# Redesigning a nanobody against GrpE

The target was the nucleotide exchange factor GrpE from Desulfobulbales.

Target sequence: MASSTYKDIIDDKVAAWQKGLKKLEEQAAKASSDKKAQRRAKLDQLRSKIDNAVIQLHSLDEQEKVDNTMETKDKILQIFNSIDEDFPRYEEQTPYML

Starting nanobody, numbered sequentially rather than by an antibody scheme: QVQLAESGGGLVQAGGSLRLSCAASGRSISFFIMGWFRQAPGKERDFVAGISRSGDDTYYADSVKGRFTITRDNYKNTLYLQMDSLKPEDTAVYYCKGILLKDDGGRIYDVWGQGTLVTVSS

Predicted starting complex, target first:
């Protein structure tokens, strides 16, 4: 992994989540009308979870900008994993190293 | 393309209350995750509170939890911070922040207001 700033790593991860969400929205548009409502509710929930994750990540970035600690890195990875598990995929998807 | 303007700051005695407003122009804040930050003299800018695009999820710094309330009114295109039980250590310039997550998986875009001063006298 090329040398990346704390903010760059967060931005890349959030961008990946937004791309995954867009793919799920496209899949939901193809569903039957009953399944569309259910899928839209799940997408709204996922979008809200992503927003909450972004708030938490920006809080960490603003408060610990100068020094990264092992505790901070662990919190970031925990937040990343909490969202990643909601996307359909391979079980070994943790592409970023801190 | 979006501008944020804070207002409502001023001088207040400890134990008092203030309500800050952050008016947005250029775009609807309904697309933005919104937050408040503050910078006390000689200190780094600190997180205060954040609110999701829907308004359903809020997050607060421990130092303000239970005293401050963040809300948004997408119709008025305005973010608010209700500050109760104010303490001298809350004295700071308060900044509004908007975070735009692009639908096409693009980079995060953020924007800051110019700040409003809150002074809490003992």
């Amino acid at each position: 992994m090329a040398s990346s700033t704390y903010k760059d790593i967060i931005d890349d991860k959030v961008a990946a989540w937004q791309k995954g969400l867009k793919k799920l929205e496209e899949q939901a548009a193809k569903a039957s009308s009953d399944k569309k409502a259910q899928r839209r509710a799940k997408l709204d929930q996922l979008r809200s979870k992503i927003d909450n994750a972004v708030i938490q990540l920006h809080s960490l970035d603003e408060q610990e900008k100068v020094d990264n600690t092992m505790e901070t890195k662990d919190k970031i990875l925990q937040i990343f994993n909490s969202i990643d598990e909601d996307f359909p995929r391979y079980e070994e998807q943790t592409p970023y190293m801190l | 393309q979006v501008q944020l303007a804070e207002s409502g700051g001023g001088l207040v005695q400890a134990g008092g209350s203030l309500r800050l407003s952050c008016a947005a122009s250029g775009r609807s804040i309904s697309f933005f995750i919104m937050g408040w930050f503050r910078q006390a003299p000689g200190k780094e800018r600190d997180f205060v509170a954040g609110i999701s695009r829907s308004g359903d999820d809020t997050y607060y710094a421990d130092s303000v939890k239970g005293r401050f309330t963040i809300t948004r009114d997408n119709y008025k295109n305005t973010l608010y911070l209700q500050m109760d039980s104010l303490k001298p250590e809350d004295t700071a310039v308060y900044y509004c922040k908007g975070i735009l997550l692009k639908d096409d998986g693009g980079r995060i875009y953020d924007v800051w207001g110019q700040g409003t001063l809150v002074t809490v006298s003992s």

All structures and binding effects here were predicted by computer, not measured.

Round 1. I99→M, in CDR3, left the nanobody's predicted hold on the target as it was. Isoleucine had rested against the target's V54 and H58, while methionine kept only H58. The V54 contact seemed dispensable, and the starting design remained the current lead.

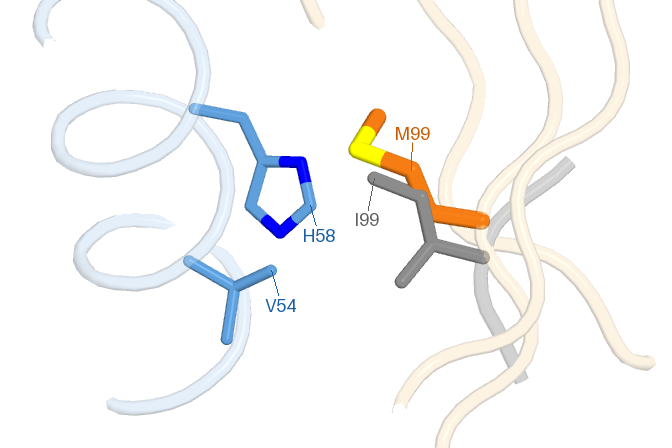
I99→M beside the target's V54 and H58, with the old side chain in gray, the new in orange and target residues in blue. Dashes in these pictures mark polar contacts in a single prediction; the text follows the consensus of the predictions, so the two can differ.

Round 2. Following D104→N in CDR3, the target was predicted to be bound about as well as before. Aspartate had only grazed the target's K19 and K22, and asparagine grazed Q18 instead. So peripheral a charge apparently mattered little, and the substitution was not kept.

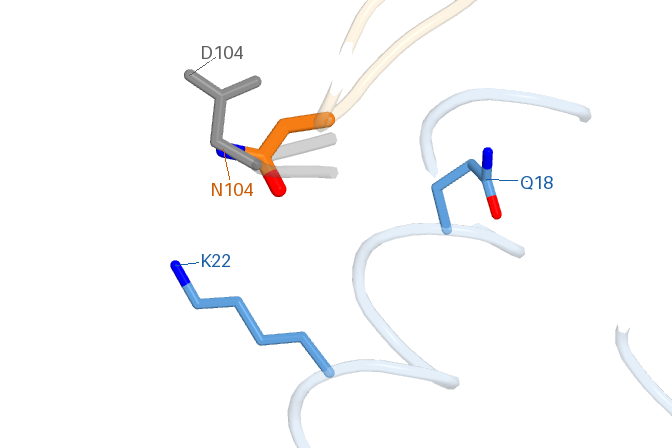
D104→N with the target's Q18 and K22.

Round 3. With G106→P in CDR3, computed binding came out about equal to the current lead's. Proline settled against the target's A15, which glycine had merely brushed, but the added contact brought no clear benefit. Glycine stayed.

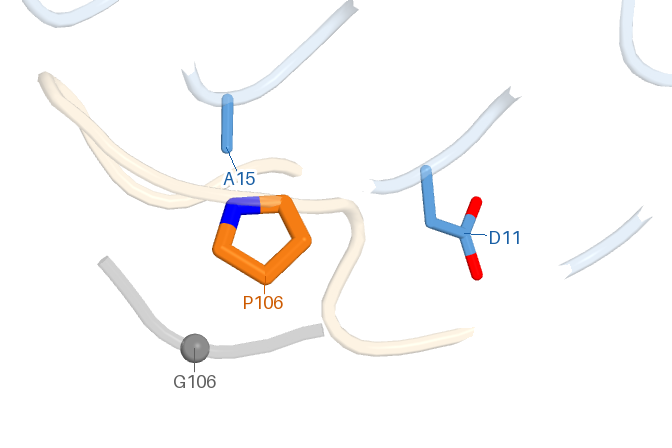
G106→P near the target's D11 and A15, with the old binder overlaid on the new pose.

Round 4. D57→V, in CDR2, tightened the predicted hold. Aspartate had hydrogen-bonded to the target's S48. Valine leaned on the target's N52 instead, while the nanobody's D56 took over the bond to S48. Gaining packing without giving up that bond probably helped, and this design became the current lead.

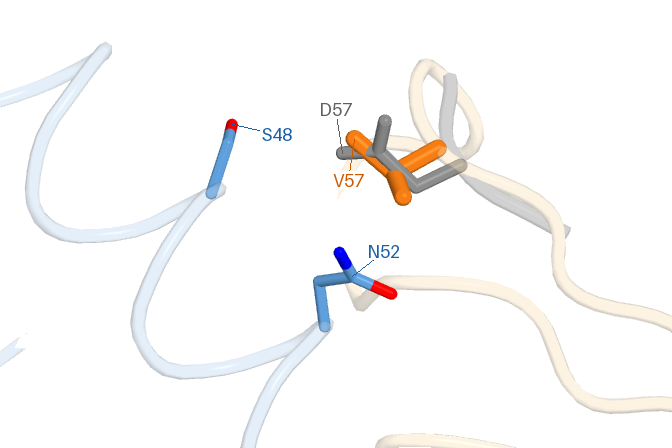
D57→V with the target's S48 and N52.

Round 5. After D103→S in CDR3, the target was expected to be bound as well as by the current lead. Aspartate had skimmed the target's Q18 and K22, and serine did likewise, also brushing K19. Neither engaged firmly, and the lead was unchanged.

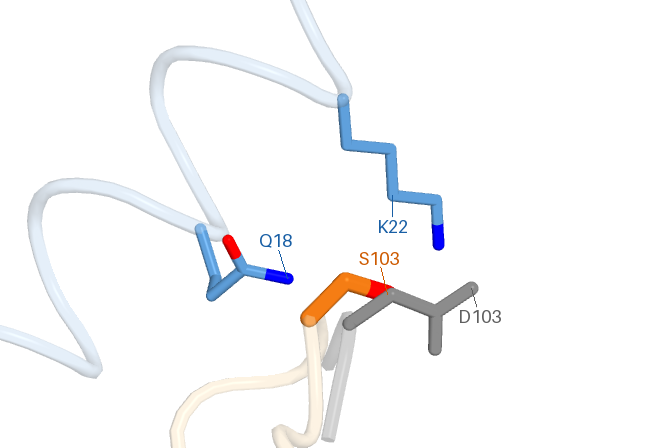
D103→S with the target's Q18 and K22.

Round 6. With S54→T in CDR2, modelled binding was about level with the current lead's. Serine's faint contact with the target's S48 disappeared, suggesting that it had contributed little. Threonine was not carried forward.

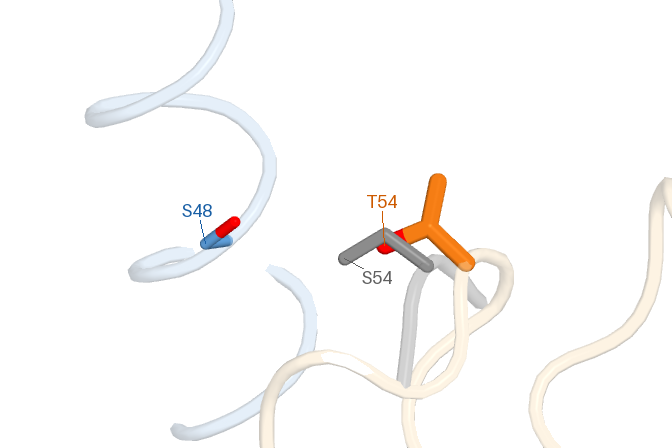
S54→T with the target's S48.

Round 7. G106→S, in CDR3, made the predicted grip tighter. Glycine had brushed the target's A15 and serine made no lasting contact, so direct interactions did not explain the gain. The pose shifted, though: the nanobody's framework F37 moved from the target's E62 to I55 and S59, and its F47 left those residues for Q56. Serine may have acted through loop shape, and it joined the current lead.

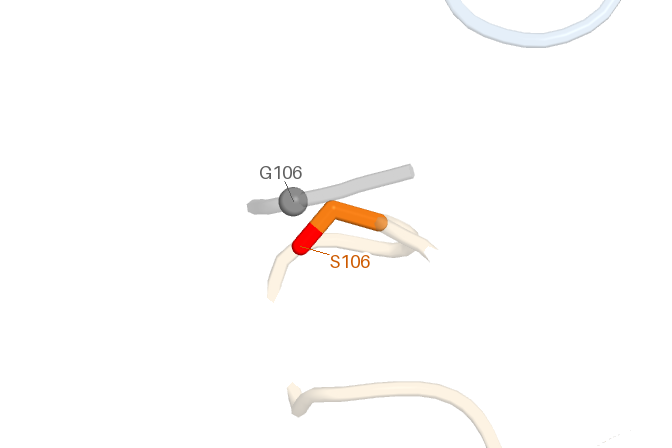
G106→S, with the old binder overlaid on the new pose.

Round 8. Following R53→S in CDR2 and G105→S in CDR3, the target was predicted to be bound far worse. Arginine had held the target's D51 through packing, a salt bridge and a backbone hydrogen bond, whereas serine hardly reached it. Position 105 made only glancing contacts either way. Losing the hold on D51 was the likelier cause, though neither substitution was tested alone. Both were dropped.

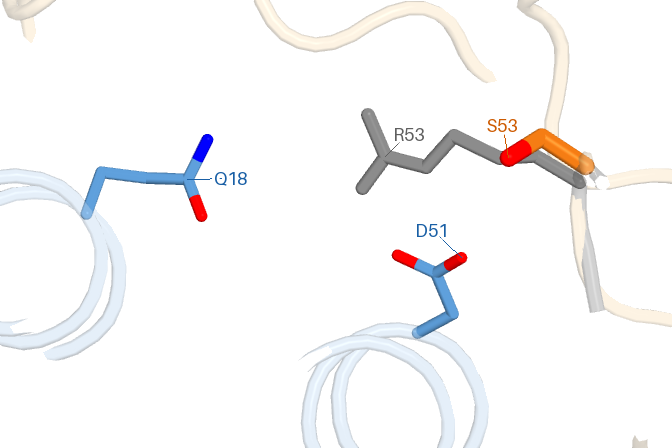
R53→S with the target's Q18 and D51.

Round 9. With I33→S in CDR1 and D104→G in CDR3, computed binding came out far weaker, and the nanobody could not be placed reliably. Isoleucine had covered the target's D51, V54 and I55, while D104 had only skirted A15 and Q18. A small polar serine would probably cover that largely hydrophobic patch poorly, but the added glycine could also have contributed. Neither was kept.

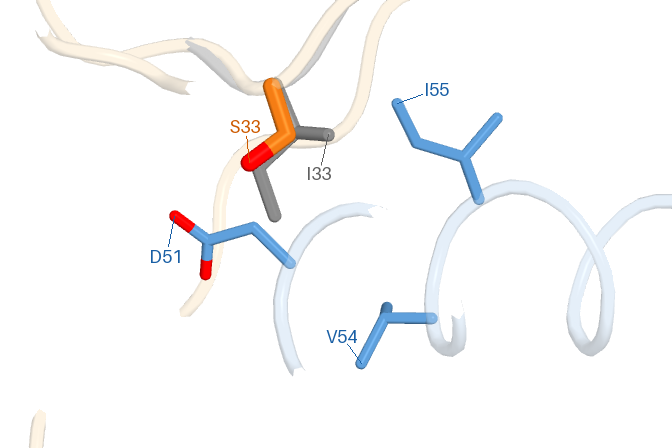
I33→S with the target's D51, V54 and I55.

Round 10. R107→F, in CDR3, left the predicted hold far looser. Arginine had formed salt bridges with the target's D11 and D61 and a hydrogen bond to H58, despite lying against the like-charged K7. Phenylalanine kept only packing against H58, and the nanobody's K97 and D110 lost their contacts with that histidine. A bulky nonpolar ring seemed to disturb this polar area, so arginine stayed.

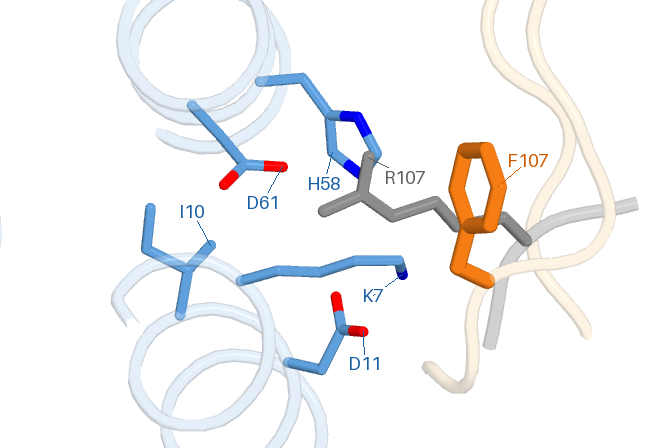
R107→F among the target's K7, D11, H58 and D61.

Round 11. After Y59→T in CDR2 and G105→M in CDR3, the target was expected to be bound worse. Tyrosine had lain against the target's S48 and N52 and hydrogen-bonded to the backbone of S48 and K49. Threonine offered just a hydrogen bond to N52, and methionine found no stable partner. The pose also shifted, so the cause was unclear. The pair was discarded.

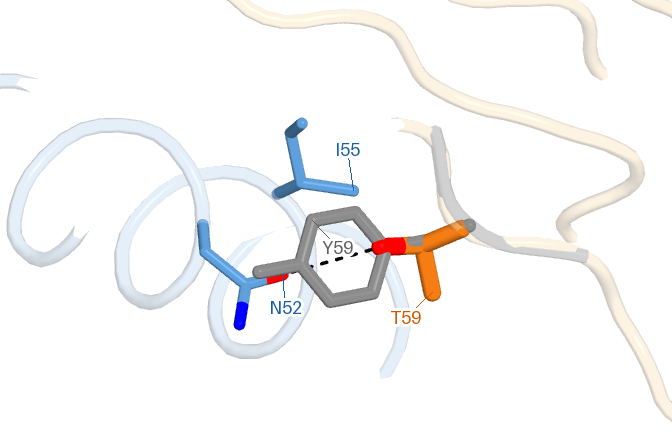
Y59→T near the target's N52 and I55, with the old binder overlaid on the new pose.

Round 12. With K97→Q in CDR3, modelled binding was weaker than the current lead's. Lysine had stretched along the target's I55 and H58 and formed a salt bridge with E62. Shorter, neutral glutamine lost the bridge and only grazed the helix. Charge and reach both appeared useful, and lysine was retained.

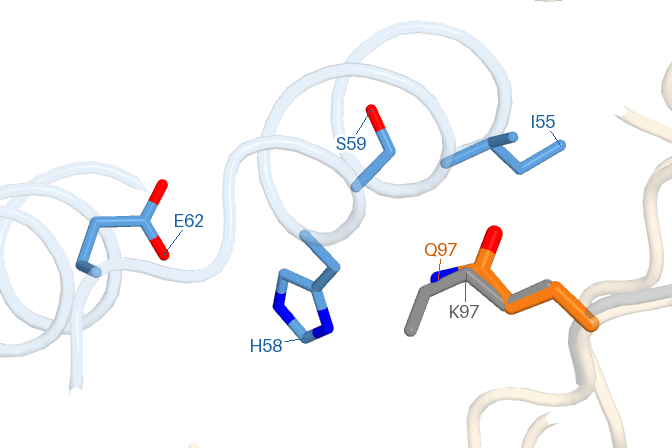
K97→Q with the target's I55, H58, S59 and E62.

Round 13. Y59→P in CDR2 and K102→F in CDR3 together tightened the predicted hold. Proline gave up tyrosine's hydrogen bonds and nestled against the target's I55. Phenylalanine lightly touched the target's Q18 and K19, where lysine had made no lasting contact. The pose shifted, returning the nanobody's F47 to I55 and S59. Better hydrophobic cover may have helped, but similar framework contacts had accompanied the loss in round 11, and neither substitution could be credited alone. Both entered the current lead.

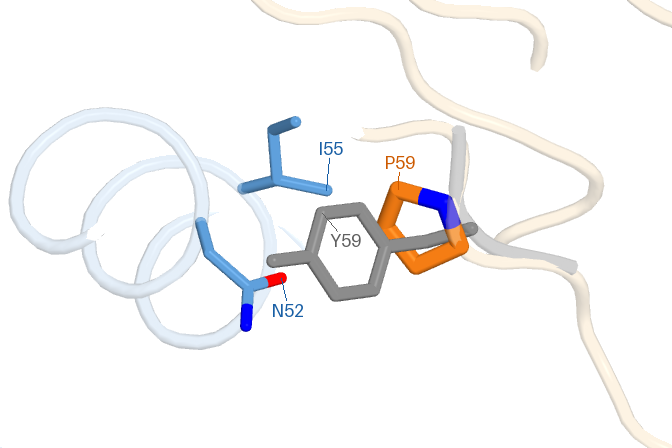
Y59→P near the target's N52 and I55, with the old binder overlaid on the new pose.

Round 14. Following G50→R in CDR2, the target was predicted to be bound far worse, with no dependable pose emerging. Glycine had sat just within reach of the target's I55. There was probably no room for a long, charged side chain against that helix, and glycine stayed.

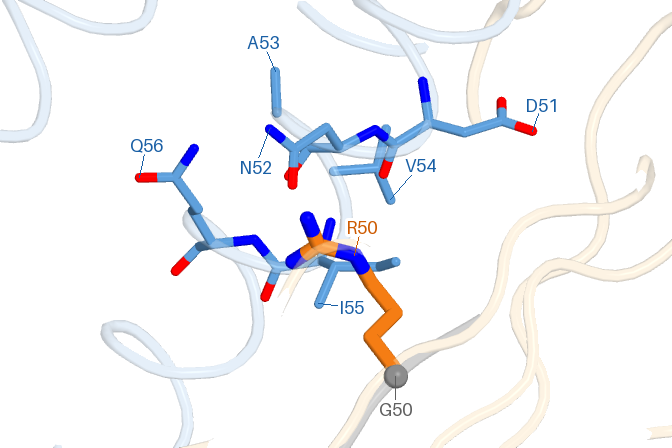
G50→R beside the target's D51 to Q56, with the variant overlaid on the earlier design's pose.

Round 15. With I33→F in CDR1 and I51→A in CDR2, computed binding came out far weaker, and the arrangement of the complex became uncertain. I33 had fitted against the target's D51, V54 and I55, while the nanobody's I51 had scarcely met I55. The ring may have crowded the interface, or alanine may have undermined the nanobody's own packing. Both were set aside.

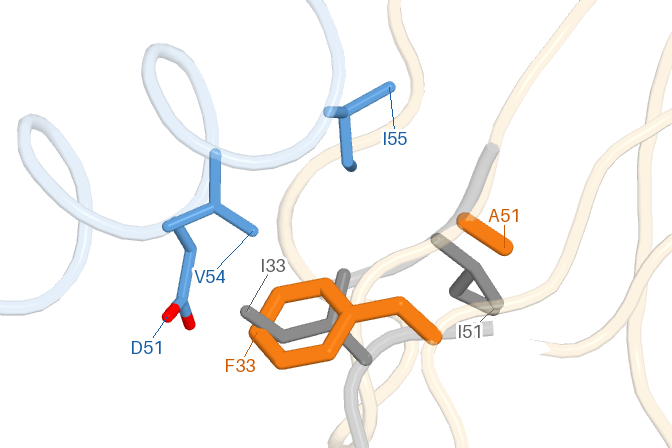
I33→F and I51→A with the target's D51, V54 and I55.

Round 16. L101→G, in CDR3, loosened the predicted hold. Leucine had pressed against the target's V14 and Q18. Glycine only brushed Q18, and the nanobody's D103 lost its hydrogen bond to that residue. Leucine probably both covered the helix and steadied the loop, and it was kept.

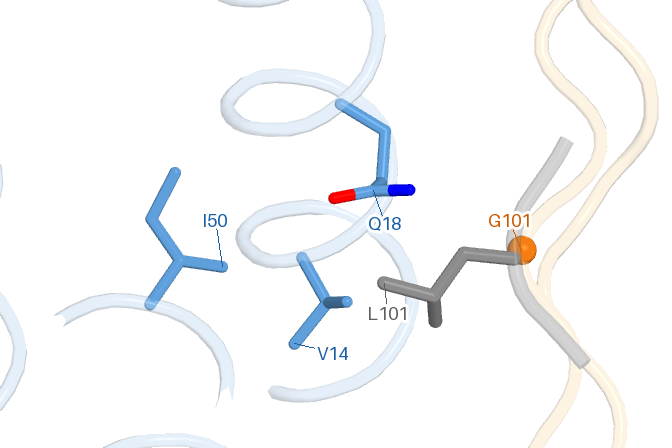
L101→G with the target's V14, Q18 and I50.

Round 17. After F102→D in CDR3, the target was expected to be bound worse. Phenylalanine's light contacts with the target's Q18 and K19 vanished, and the pose shifted, taking the nanobody's F47 off I55 and S59. Such faint contacts hardly explained the loss, so the ring may have influenced how the loop sat. Phenylalanine remained.

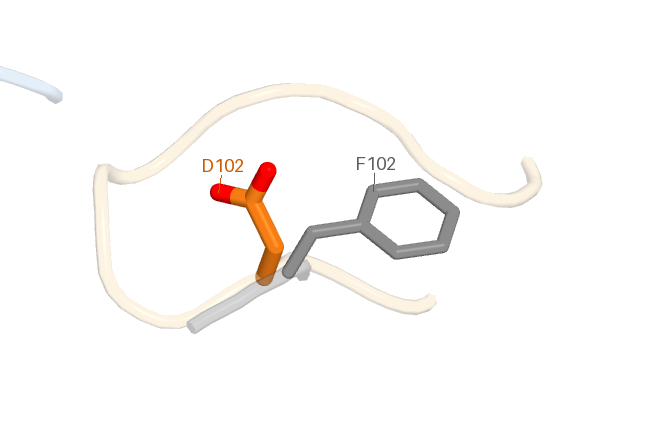
F102→D, with the old binder overlaid on the new pose.

Round 18. With R107→S in CDR3, modelled binding came out about equal to the current lead's. Arginine had formed a salt bridge with the target's D8 and rested on D11, which serine merely grazed. The charge thus seemed dispensable in this pose, and the loss in round 10 may have reflected phenylalanine's bulk or arginine's different partners then. The lead was unchanged.

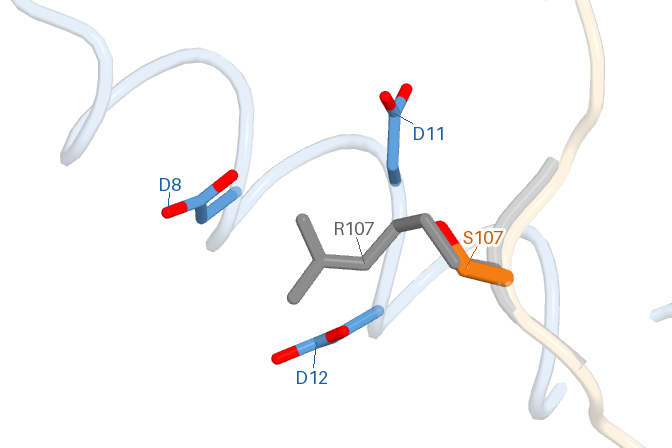
R107→S with the target's D8, D11 and D12.

The best design overall was the one from round 13, carrying D57→V, Y59→P, K102→F and G106→S. It was predicted to bind far better than the starting nanobody, with a confidently modelled interface.

Final sequence: QVQLAESGGGLVQAGGSLRLSCAASGRSISFFIMGWFRQAPGKERDFVAGISRSGDVTPYADSVKGRFTITRDNYKNTLYLQMDSLKPEDTAVYYCKGILLFDDGSRIYDVWGQGTLVTVSS

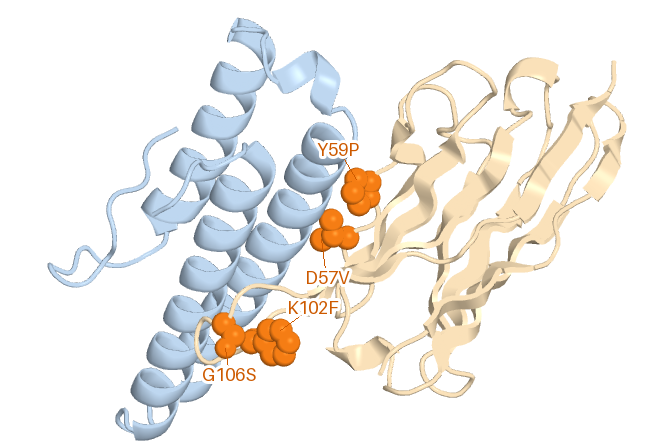
The whole final complex, with the target in pale blue, the nanobody in pale orange and side chains that differ from the start as orange spheres.

The predictions favored a binder that covered the target's helical stretch around V54 and I55 with closely fitting hydrophobic side chains, supplied here by the nanobody's I33, F47, P59 and I99. Positive residues met the acids on either side, with the binder's K97 pairing with E62 and its R53 with D51, although the evidence for R53 and I33 came only from paired substitutions. The binder's L101 covered the target's V14 and Q18, and its V57 suited N52. Away from firm contacts, serine was preferred to glycine at binder position 106, and phenylalanine to aspartate at 102.

The predictions argued against a large charged residue at binder position 50, an aromatic ring at 107, and removing the charge at 97 or the side chain at 101. Both designs that replaced I33 also fared very poorly. By contrast, the charges at binder positions 103, 104 and 107 could each give way to a small polar residue with little predicted effect in the designs where that was tried.